Side-chain replacements in a minibinder against a Burkholderiales thioesterase family protein

The starting design is a 63-residue minibinder that lays a strand and a helix against a thioesterase family protein from Burkholderiales. All structures and binding outcomes described here are predicted, and none has been measured.

Target sequence, possibly one domain of the protein: MTLLPATHYRITEMTHHVRPSDLDMFGHVNHAKPIDYFELGRFDWLTQNRFPLDERWTPVVARIEVNYRRELFLTQIRVQTVLAELKQYTAEFQQSVFVPDSDTPAVTGSVRVSFISKATGRPMRLRDVEALACFQAPRETAIA

Starting binder sequence: GVTVTVEAEVRKDKDGKSYTAVAYLSIEREEGVDSEEFFKEVEKAMKKMKKMMKKKFKKALKQ

Predicted structure:
Amino acid sequence: MTLLPATHYRITEMTHHVRPSDLDMFGHVNHAKPIDYFELGRFDWLTQNRFPLDERWTPVVARIEVNYRRELFLTQIRVQTVLAELKQYTAEFQQSVFVPDSDTPAVTGSVRVSFISKATGRPMRLRDVEALACFQAPRETAIA
Amino acid sequence: GVTVTVEAEVRKDKDGKSYTAVAYLSIEREEGVDSEEFFKEVEKAMKKMKKMMKKKFKKALKQ
């Protein structure tokens, strides 16, 4: 599987049902919606990894790259999310959308995120935040 | 105030079948700007990014 992590960080997958309201007049998912599916996947990643989001912090996408390989339609999808790289002020996620009965992604993406303080407008220092298991625990799962 | 830059591009990939979209968002908050106003501008900027990507994609599909 080309989506196996090459990094030291955790991977998650969530299931989502495409909604009829996501479709254009031709029955295909509009090209802005995969950005929303990726956002759901990152929220799931943060939740499953117990990231201590509270009202003080807002995730902000600073850069997003999306590769559209195949159209999405009314179906159940799987959104896979990997934390590929962690820097002092940004987290780089790699994400994929799969349709049923396919082991190749229909849409892939690279997403750079900062967590901005609501009080100060400054980014969280991701490598200095207290004991964030979601960012430090995966070293034992690193691929040799 | 709040300075916002949003850039987006969409291109057809070399395989002739897939497309790549890239967008950048930069937001700077000047000292003294209310937090509520700042985060409203952040939300607006992210919506603008999605709209730009959608518009650029429509243009790329006509190629």

The binder's second strand pairs with a target strand, its Tyr19, Ala21, Ala23 and Leu25 forming backbone hydrogen bonds with target Tyr68, Val66, Ile64 and Ala62, respectively. The intervening Thr20, Val22 and Tyr24 meet a polar row on the target: Asn67, Glu65 and Arg63.

Early in the binder's helix, Ser35 hydrogen-bonds to the backbone of target Lys118, Phe38 and Phe39 rest against target Ile116, and Val42 covers target Val60. Further along, Met49 and Met53 share a nonpolar patch formed by target Ile35, Val61 and Ile64. Binder Lys50 makes a salt bridge with target Asp36, Lys54 lies against target Asn30, and Phe57 meets target His31 and Tyr68. Each variant is built on and compared with the best design so far, called the reference, and all replacements are in the binder.

1. The Val22Ile + Met46Phe + Lys54Met variant's predicted grip on the target is tighter than before. On the strand, Ile22 keeps valine's contact with target Glu65. In the helix, Met46 only grazes target Val61, whereas Phe46 settles against both Val61 and Ile35. Met54 extends lysine's contact with target Asn30 to His31 and Ala32. Binder Met49 also gains target Ile35, while Met53 loses target Ile64. Fuller nonpolar packing along the helix is a plausible cause, although no single replacement can take the credit. All three are carried forward in the new reference.

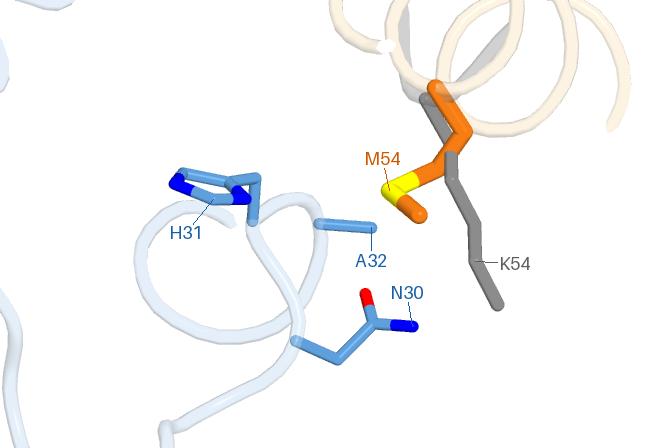
Lys54Met beside target Asn30, His31 and Ala32, with the old side chain gray, the new one orange and target residues blue. Here and below, any dashes link polar atoms that lie close in one sampled model; the text goes by what most predictions agree on, which may be fewer bonds.

2. In the Ile27Met variant, the binder's modelled hold on the target is essentially unchanged. Neither side chain makes a lasting target contact from this strand position, which probably explains the tolerance. Binder Ser18 loses its contact with target Arg69 at no evident cost. The reference keeps Ile27.

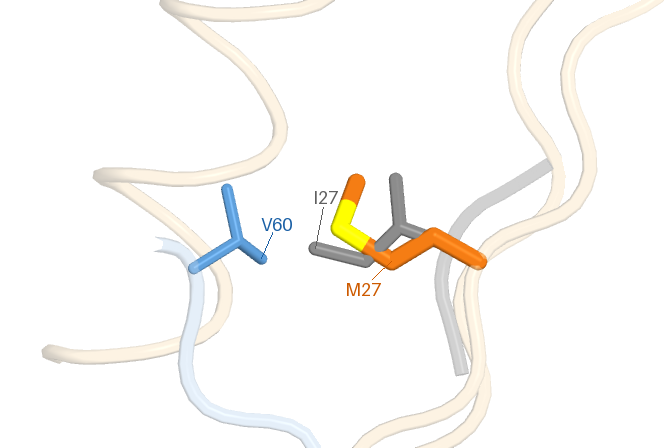
Ile27Met with target Val60.

3. Modelling Ser18Glu + Ala21Leu + Met54Leu suggests far poorer binding. The binder adopts another pose, in which loop residue 18 leaves target Arg69 and strand residue 21 loses its backbone hydrogen bond to target Val66. Leu54 merely brushes target Met25, in place of methionine's contacts with target Asn30, His31 and Ala32. Leucine may be too bulky at position 21, but its effect cannot be separated from the others. None is kept.

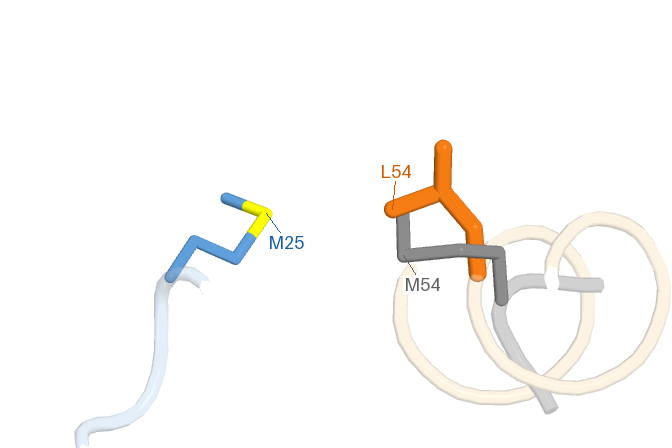
Met54Leu near target Met25, with the old binder superimposed on the new pose.

4. For Ser18Thr, the prediction is a large loss in affinity. Serine in this loop lies against target Arg69, while threonine finds no steady partner and the binder sits differently. The lost contact does not explain the result, since variant 2 sheds it harmlessly. Threonine's branched side chain might alter the loop's preferred shape, but that is conjecture. Ser18 stays.

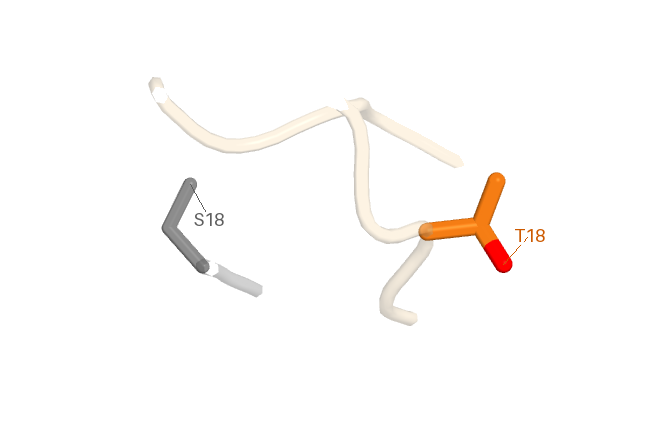
Ser18Thr, with the old binder superimposed on the new pose and no target residue close enough to draw.

5. The Ala23Gln variant's computed grip is far looser than the reference's. Ala23 lies within the paired strand, its backbone bonded to target Ile64. With glutamine, the binder cannot be placed reliably, so there are no new contacts to interpret. A long polar side chain may be hard to accommodate beside the nonpolar patch. The replacement is dropped.

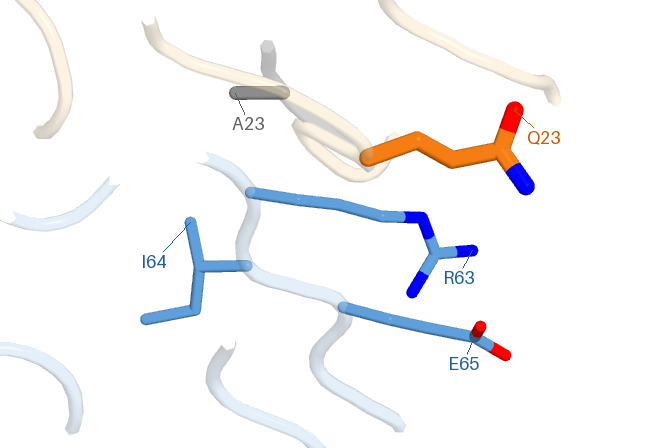
Ala23Gln with target Arg63, Ile64 and Glu65, the variant overlaid on the earlier design's pose.

6. In the Ala21Glu variant, the binder's hold is predicted to be much weaker. Alanine pairs through its backbone with target Val66, whereas the glutamate variant yields no dependable arrangement of the complex. Glutamate has the same backbone groups to offer, so the likely difficulty is fitting a larger, charged side chain near target Ile64, Val66 and Tyr68. The reference is retained.

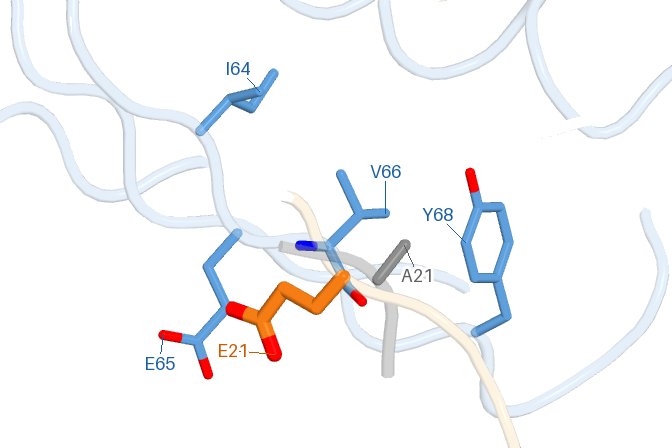
Ala21Glu with target Ile64, Glu65, Val66 and Tyr68, the variant overlaid on the earlier design's pose.

7. Computation on Ala23Phe + Tyr24Thr + Lys50Leu suggests poorer binding. Phe23 preserves the backbone bond to target Ile64, so bulk here need not break the pairing. Thr24 gives up tyrosine's hydrogen bond and packing with target Arg63, and Leu50 keeps target Ile35 but cannot form the salt bridge to Asp36. Binder Phe46 loses target Val61, and Met49 loses target Ile35 and Ile64. New hydrogen bonds from binder Arg29 to the backbone of target Thr120 and Gly121, and a contact from Met53 to target His31, apparently do not compensate. The set is discarded.

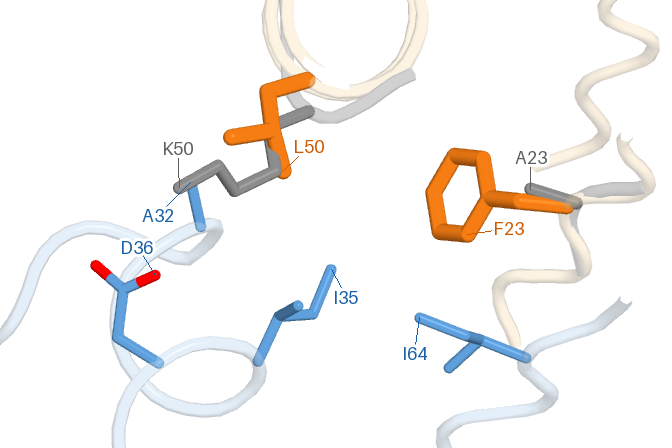
Ala23Phe + Lys50Leu with target Ala32, Ile35, Asp36 and Ile64.

8. The expected result of Ala21Asn is a steep fall in affinity. The backbone bond to target Val66 disappears, and Asn21 instead hydrogen-bonds to target His31 and Glu71 in a different pose. Asparagine is neutral, so charge alone cannot account for this position's sensitivity. Taken with glutamate and, less directly, leucine, it suggests room for little more than a methyl group. Ala21 stays.

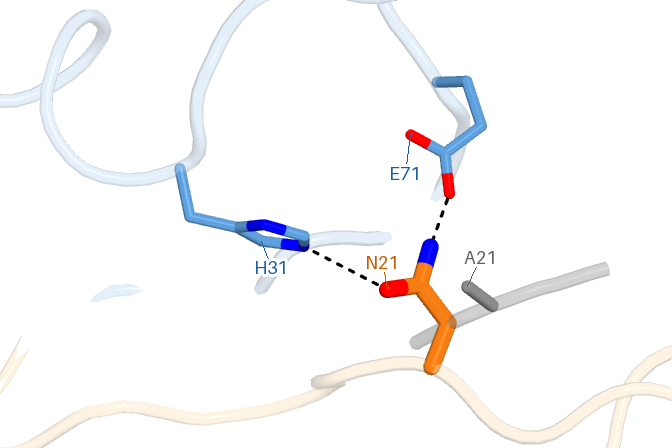
Ala21Asn with target His31 and Glu71, the old binder superimposed on the new pose.

9. The Thr20Lys + Phe38Val + Lys50Val variant's predicted grip is about as tight as before. Lys20 still lies on target Glu65 but lacks threonine's hydrogen bond to target Asn67. In the helix, Val38 loses phenylalanine's packing on target Ile116, while Val50 forfeits the salt bridge and only skims target Ala32 and Ile35. Binder Met49 also loses target Ile35. In exchange, binder Ser35 meets target Thr120, and Arg29 bonds to the backbone of target Gly121, though close to the like charge of target Arg122. Either the lost contacts matter little or the gains offset them. The reference stands.

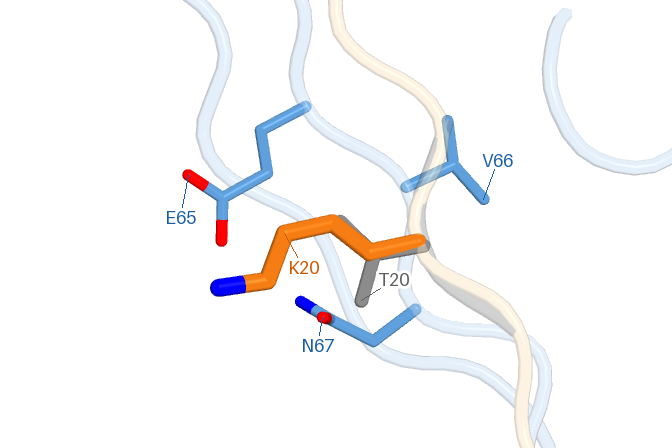
Thr20Lys with target Glu65, Val66 and Asn67.

10. In the Tyr19Phe + Phe57Thr + Leu61Val variant, the computed hold is weaker. Phe19 reproduces tyrosine's backbone bond and packing with target Tyr68. Near the helix end, Thr57 keeps target His31 but no longer reaches Tyr68, and Val61 loses leucine's faint touch on target His31. Binder Met54 also leaves that histidine, while Met53 gains target Ile64 and Arg29 bonds to the backbone of target Thr120. Thinner packing around target His31 and Tyr68 may be responsible, though the replacements are not tested separately. None is carried forward.

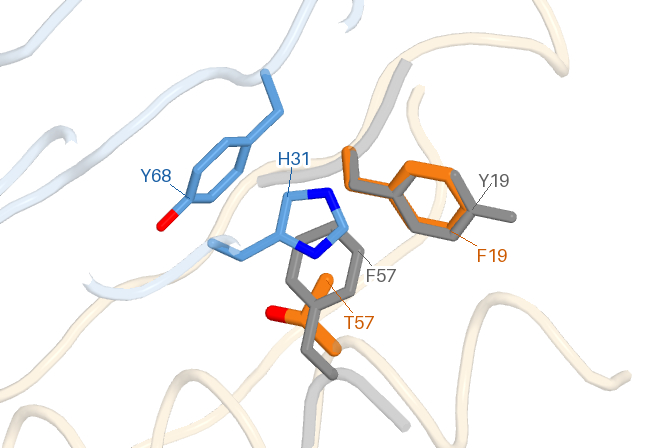
Tyr19Phe + Phe57Thr with target His31 and Tyr68.

11. Modelling Asp13His + Ser35Asp + Phe57Thr suggests roughly unchanged binding. Loop residue 13 loses a hydrogen bond to target Asn67, helix residue 35 loses its bond to the backbone of target Lys118, and residue 57 leaves target His31 and Tyr68. None of the new side chains has a steady partner, so these contacts do not explain the even result. Because the pose differs, it says little about the value of Phe57 in the original arrangement. The reference is unaltered.

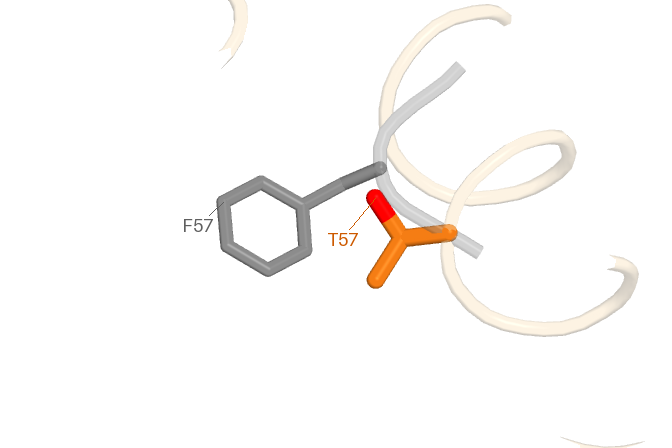
Phe57Thr, with the old binder superimposed on the new pose and no target residue near enough to draw.

12. For Met53Ile, the prediction is a gain in affinity. Methionine at this helix position rests on target Ile35, whereas isoleucine only lightly touches target His31, Ile35 and Tyr68. The contacts offer no clear explanation. A compact nonpolar side chain may fit with less strain, or give up less freedom on binding than flexible methionine. Ile53 joins the three earlier replacements in the new reference.

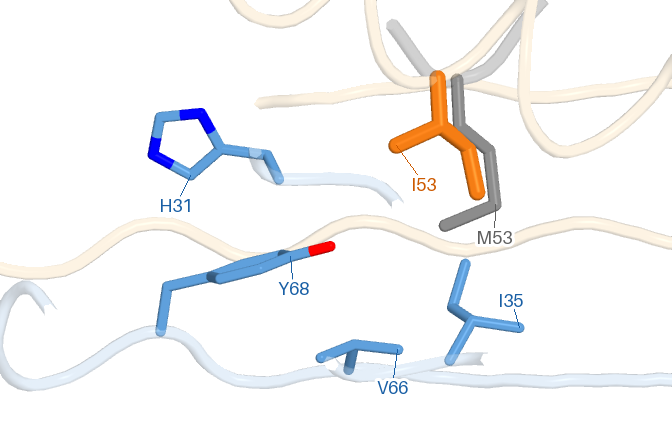
Met53Ile with target His31, Ile35, Val66 and Tyr68.

13. The Met54Ser variant's modelled grip is neither clearly tighter nor looser. Methionine lies against target Asn30 and Ala32, while serine scarcely reaches Asn30. This packing therefore seems dispensable in the present background, which hints, without proving it, that the gain in variant 1 arises elsewhere. The reference keeps Met54.

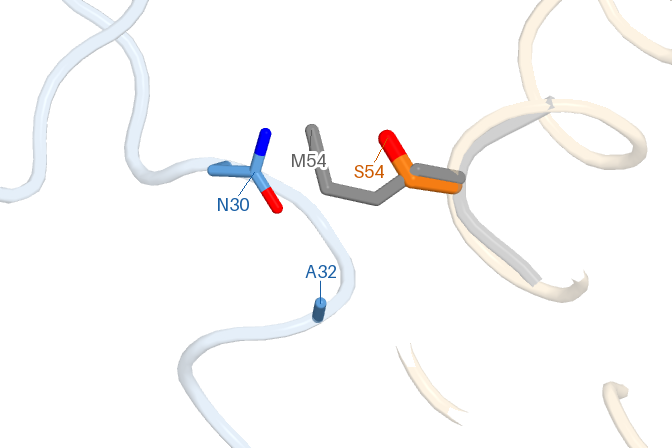
Met54Ser with target Asn30 and Ala32.

14. In the Thr20Leu + Ala23Gly + Met54Lys variant, the predicted hold is far weaker. Leu20 has neither of threonine's contacts with target Glu65 and Asn67. The pose changes, so that residue 23 pairs with target Tyr68 instead of Ile64, and residue 54 moves from target Asn30 and Ala32 to Met25. Glycine's flexibility and the loss of strand-favoring threonine could both unsettle the pairing, but their shares are unknown. All three replacements are dropped.

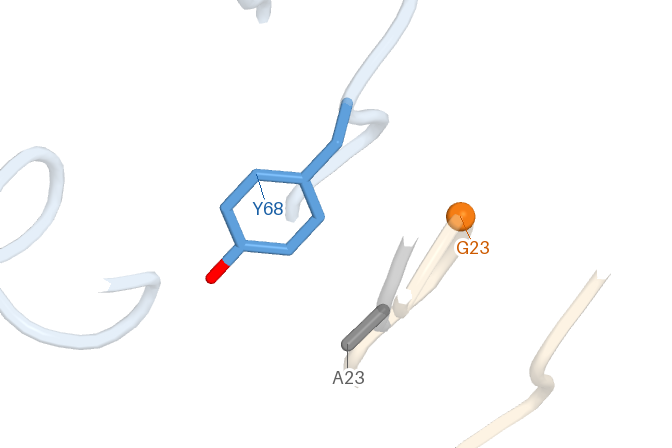
Ala23Gly with target Tyr68, the old binder superimposed on the new pose.

15. Computation on Met49Ala points to much poorer binding. Methionine reaches from the helix to target Ile35 and Ile64. Alanine touches neither, and the binder shifts. Since this replacement is made alone, it supports the inference that a long nonpolar side chain is needed to fill the space between the target's helix and strand. Met49 stays.

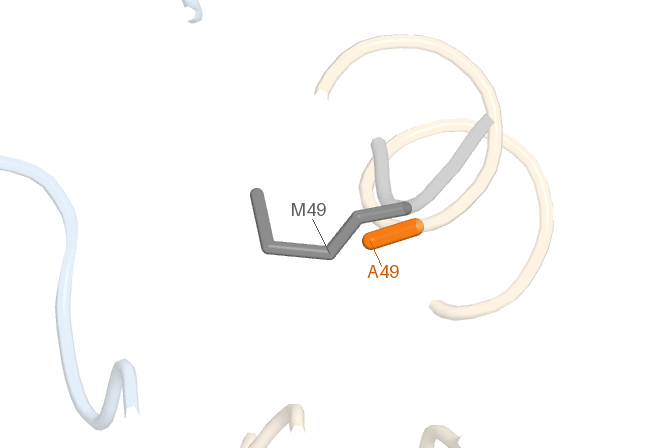
Met49Ala, with the old binder superimposed on the new pose and no target residue within drawing distance.

16. The expected result of Ile22Phe + Val42Ile + Lys50Glu is a large loss in affinity. Strand residue 22 moves from target Glu65 to Arg69, helix residue 42 trades target Val60 for a glancing contact with Ile64, and binder Phe39 leaves target Ile116. Glu50 retains none of lysine's contacts with target Ala32, Ile35 and Asp36. Repulsion from that aspartate is plausible, given that neutral valine is tolerated in variant 9, but the two enlarged side chains may also contribute. The reference stands.

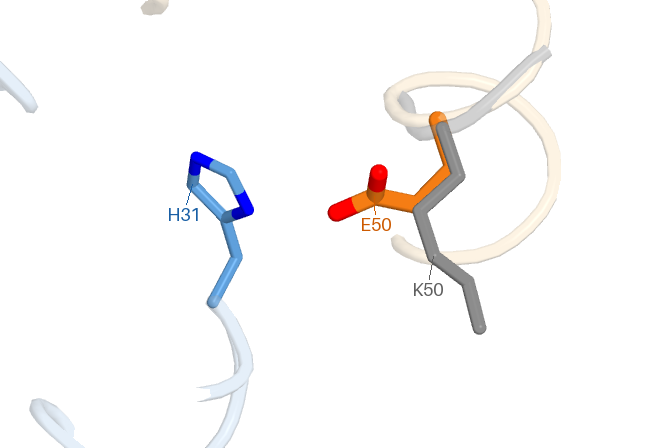
Lys50Glu with target His31, the old binder superimposed on the new pose.

17. The Tyr19Asn + Met49Leu + Phe57Met variant's computed grip is looser than before. Asn19 keeps the backbone bond to target Tyr68 but loses the ring's packing against it. Leu49 reaches target Ile64 but not Ile35, while Met57 preserves the contacts with target His31 and Tyr68. Elsewhere, binder Ile53 closes on target Ile35 and Tyr68, Ser35 gains packing on target Lys118, and Lys50 leaves target Ala32. Reduced coverage at positions 19 and 49 is a reasonable explanation, though neither is isolated. The set is not adopted.

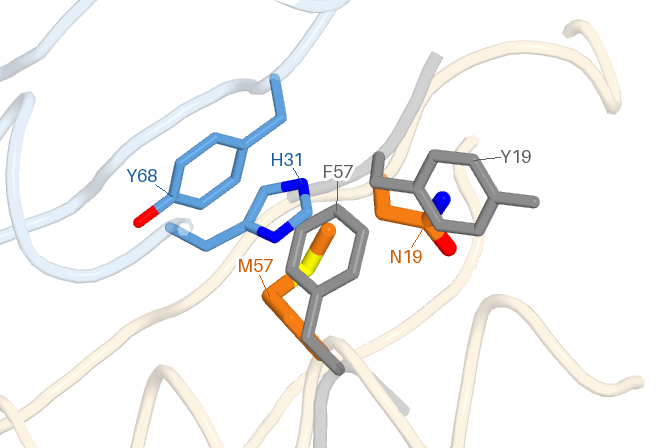
Tyr19Asn + Phe57Met with target His31 and Tyr68.

The best design overall is variant 12, which carries Val22Ile + Met46Phe + Met53Ile + Lys54Met. It is predicted to bind better than the starting design, and its interface is modelled with confidence.

Final binder sequence: GVTVTVEAEVRKDKDGKSYTAIAYLSIEREEGVDSEEFFKEVEKAFKKMKKMIMKKFKKALKQ

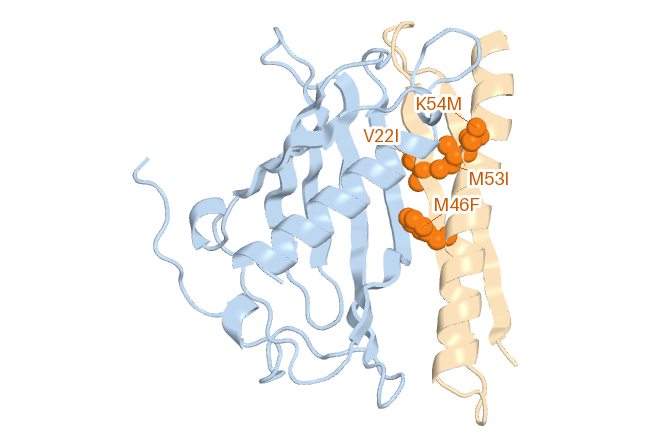
The whole final complex, with the target pale blue, the binder pale orange and the side chains that differ from the start shown as orange spheres.

The predictions favor a binder whose residues 19, 21, 23 and 25 pair through the backbone with the target strand from Tyr68 to Ala62. Alanine is the preferred side chain among those tried at binder positions 21 and 23. Less direct evidence supports aromatic residues at 19 and 24, against target Tyr68 and Arg63.

On the binder's helix, they favor nonpolar coverage of target Ile35, Val61 and Ile64 by a long Met49 and probably an aromatic Phe46, with a compact Ile53 alongside. Binder Phe39, Val42 and Phe57 extend this surface, although their individual contributions are not established. Lys50 suits target Asp36 without appearing essential, and binder positions 27 and 54 allow some variation.

The changes to avoid, on these predictions, are larger polar or charged side chains at binder position 21, glutamine at 23, threonine for the loop's Ser18, and shortening Met49 to alanine. Glycine at 23 and a negative charge at 50 are also suspect, though each appears only in combination with other replacements.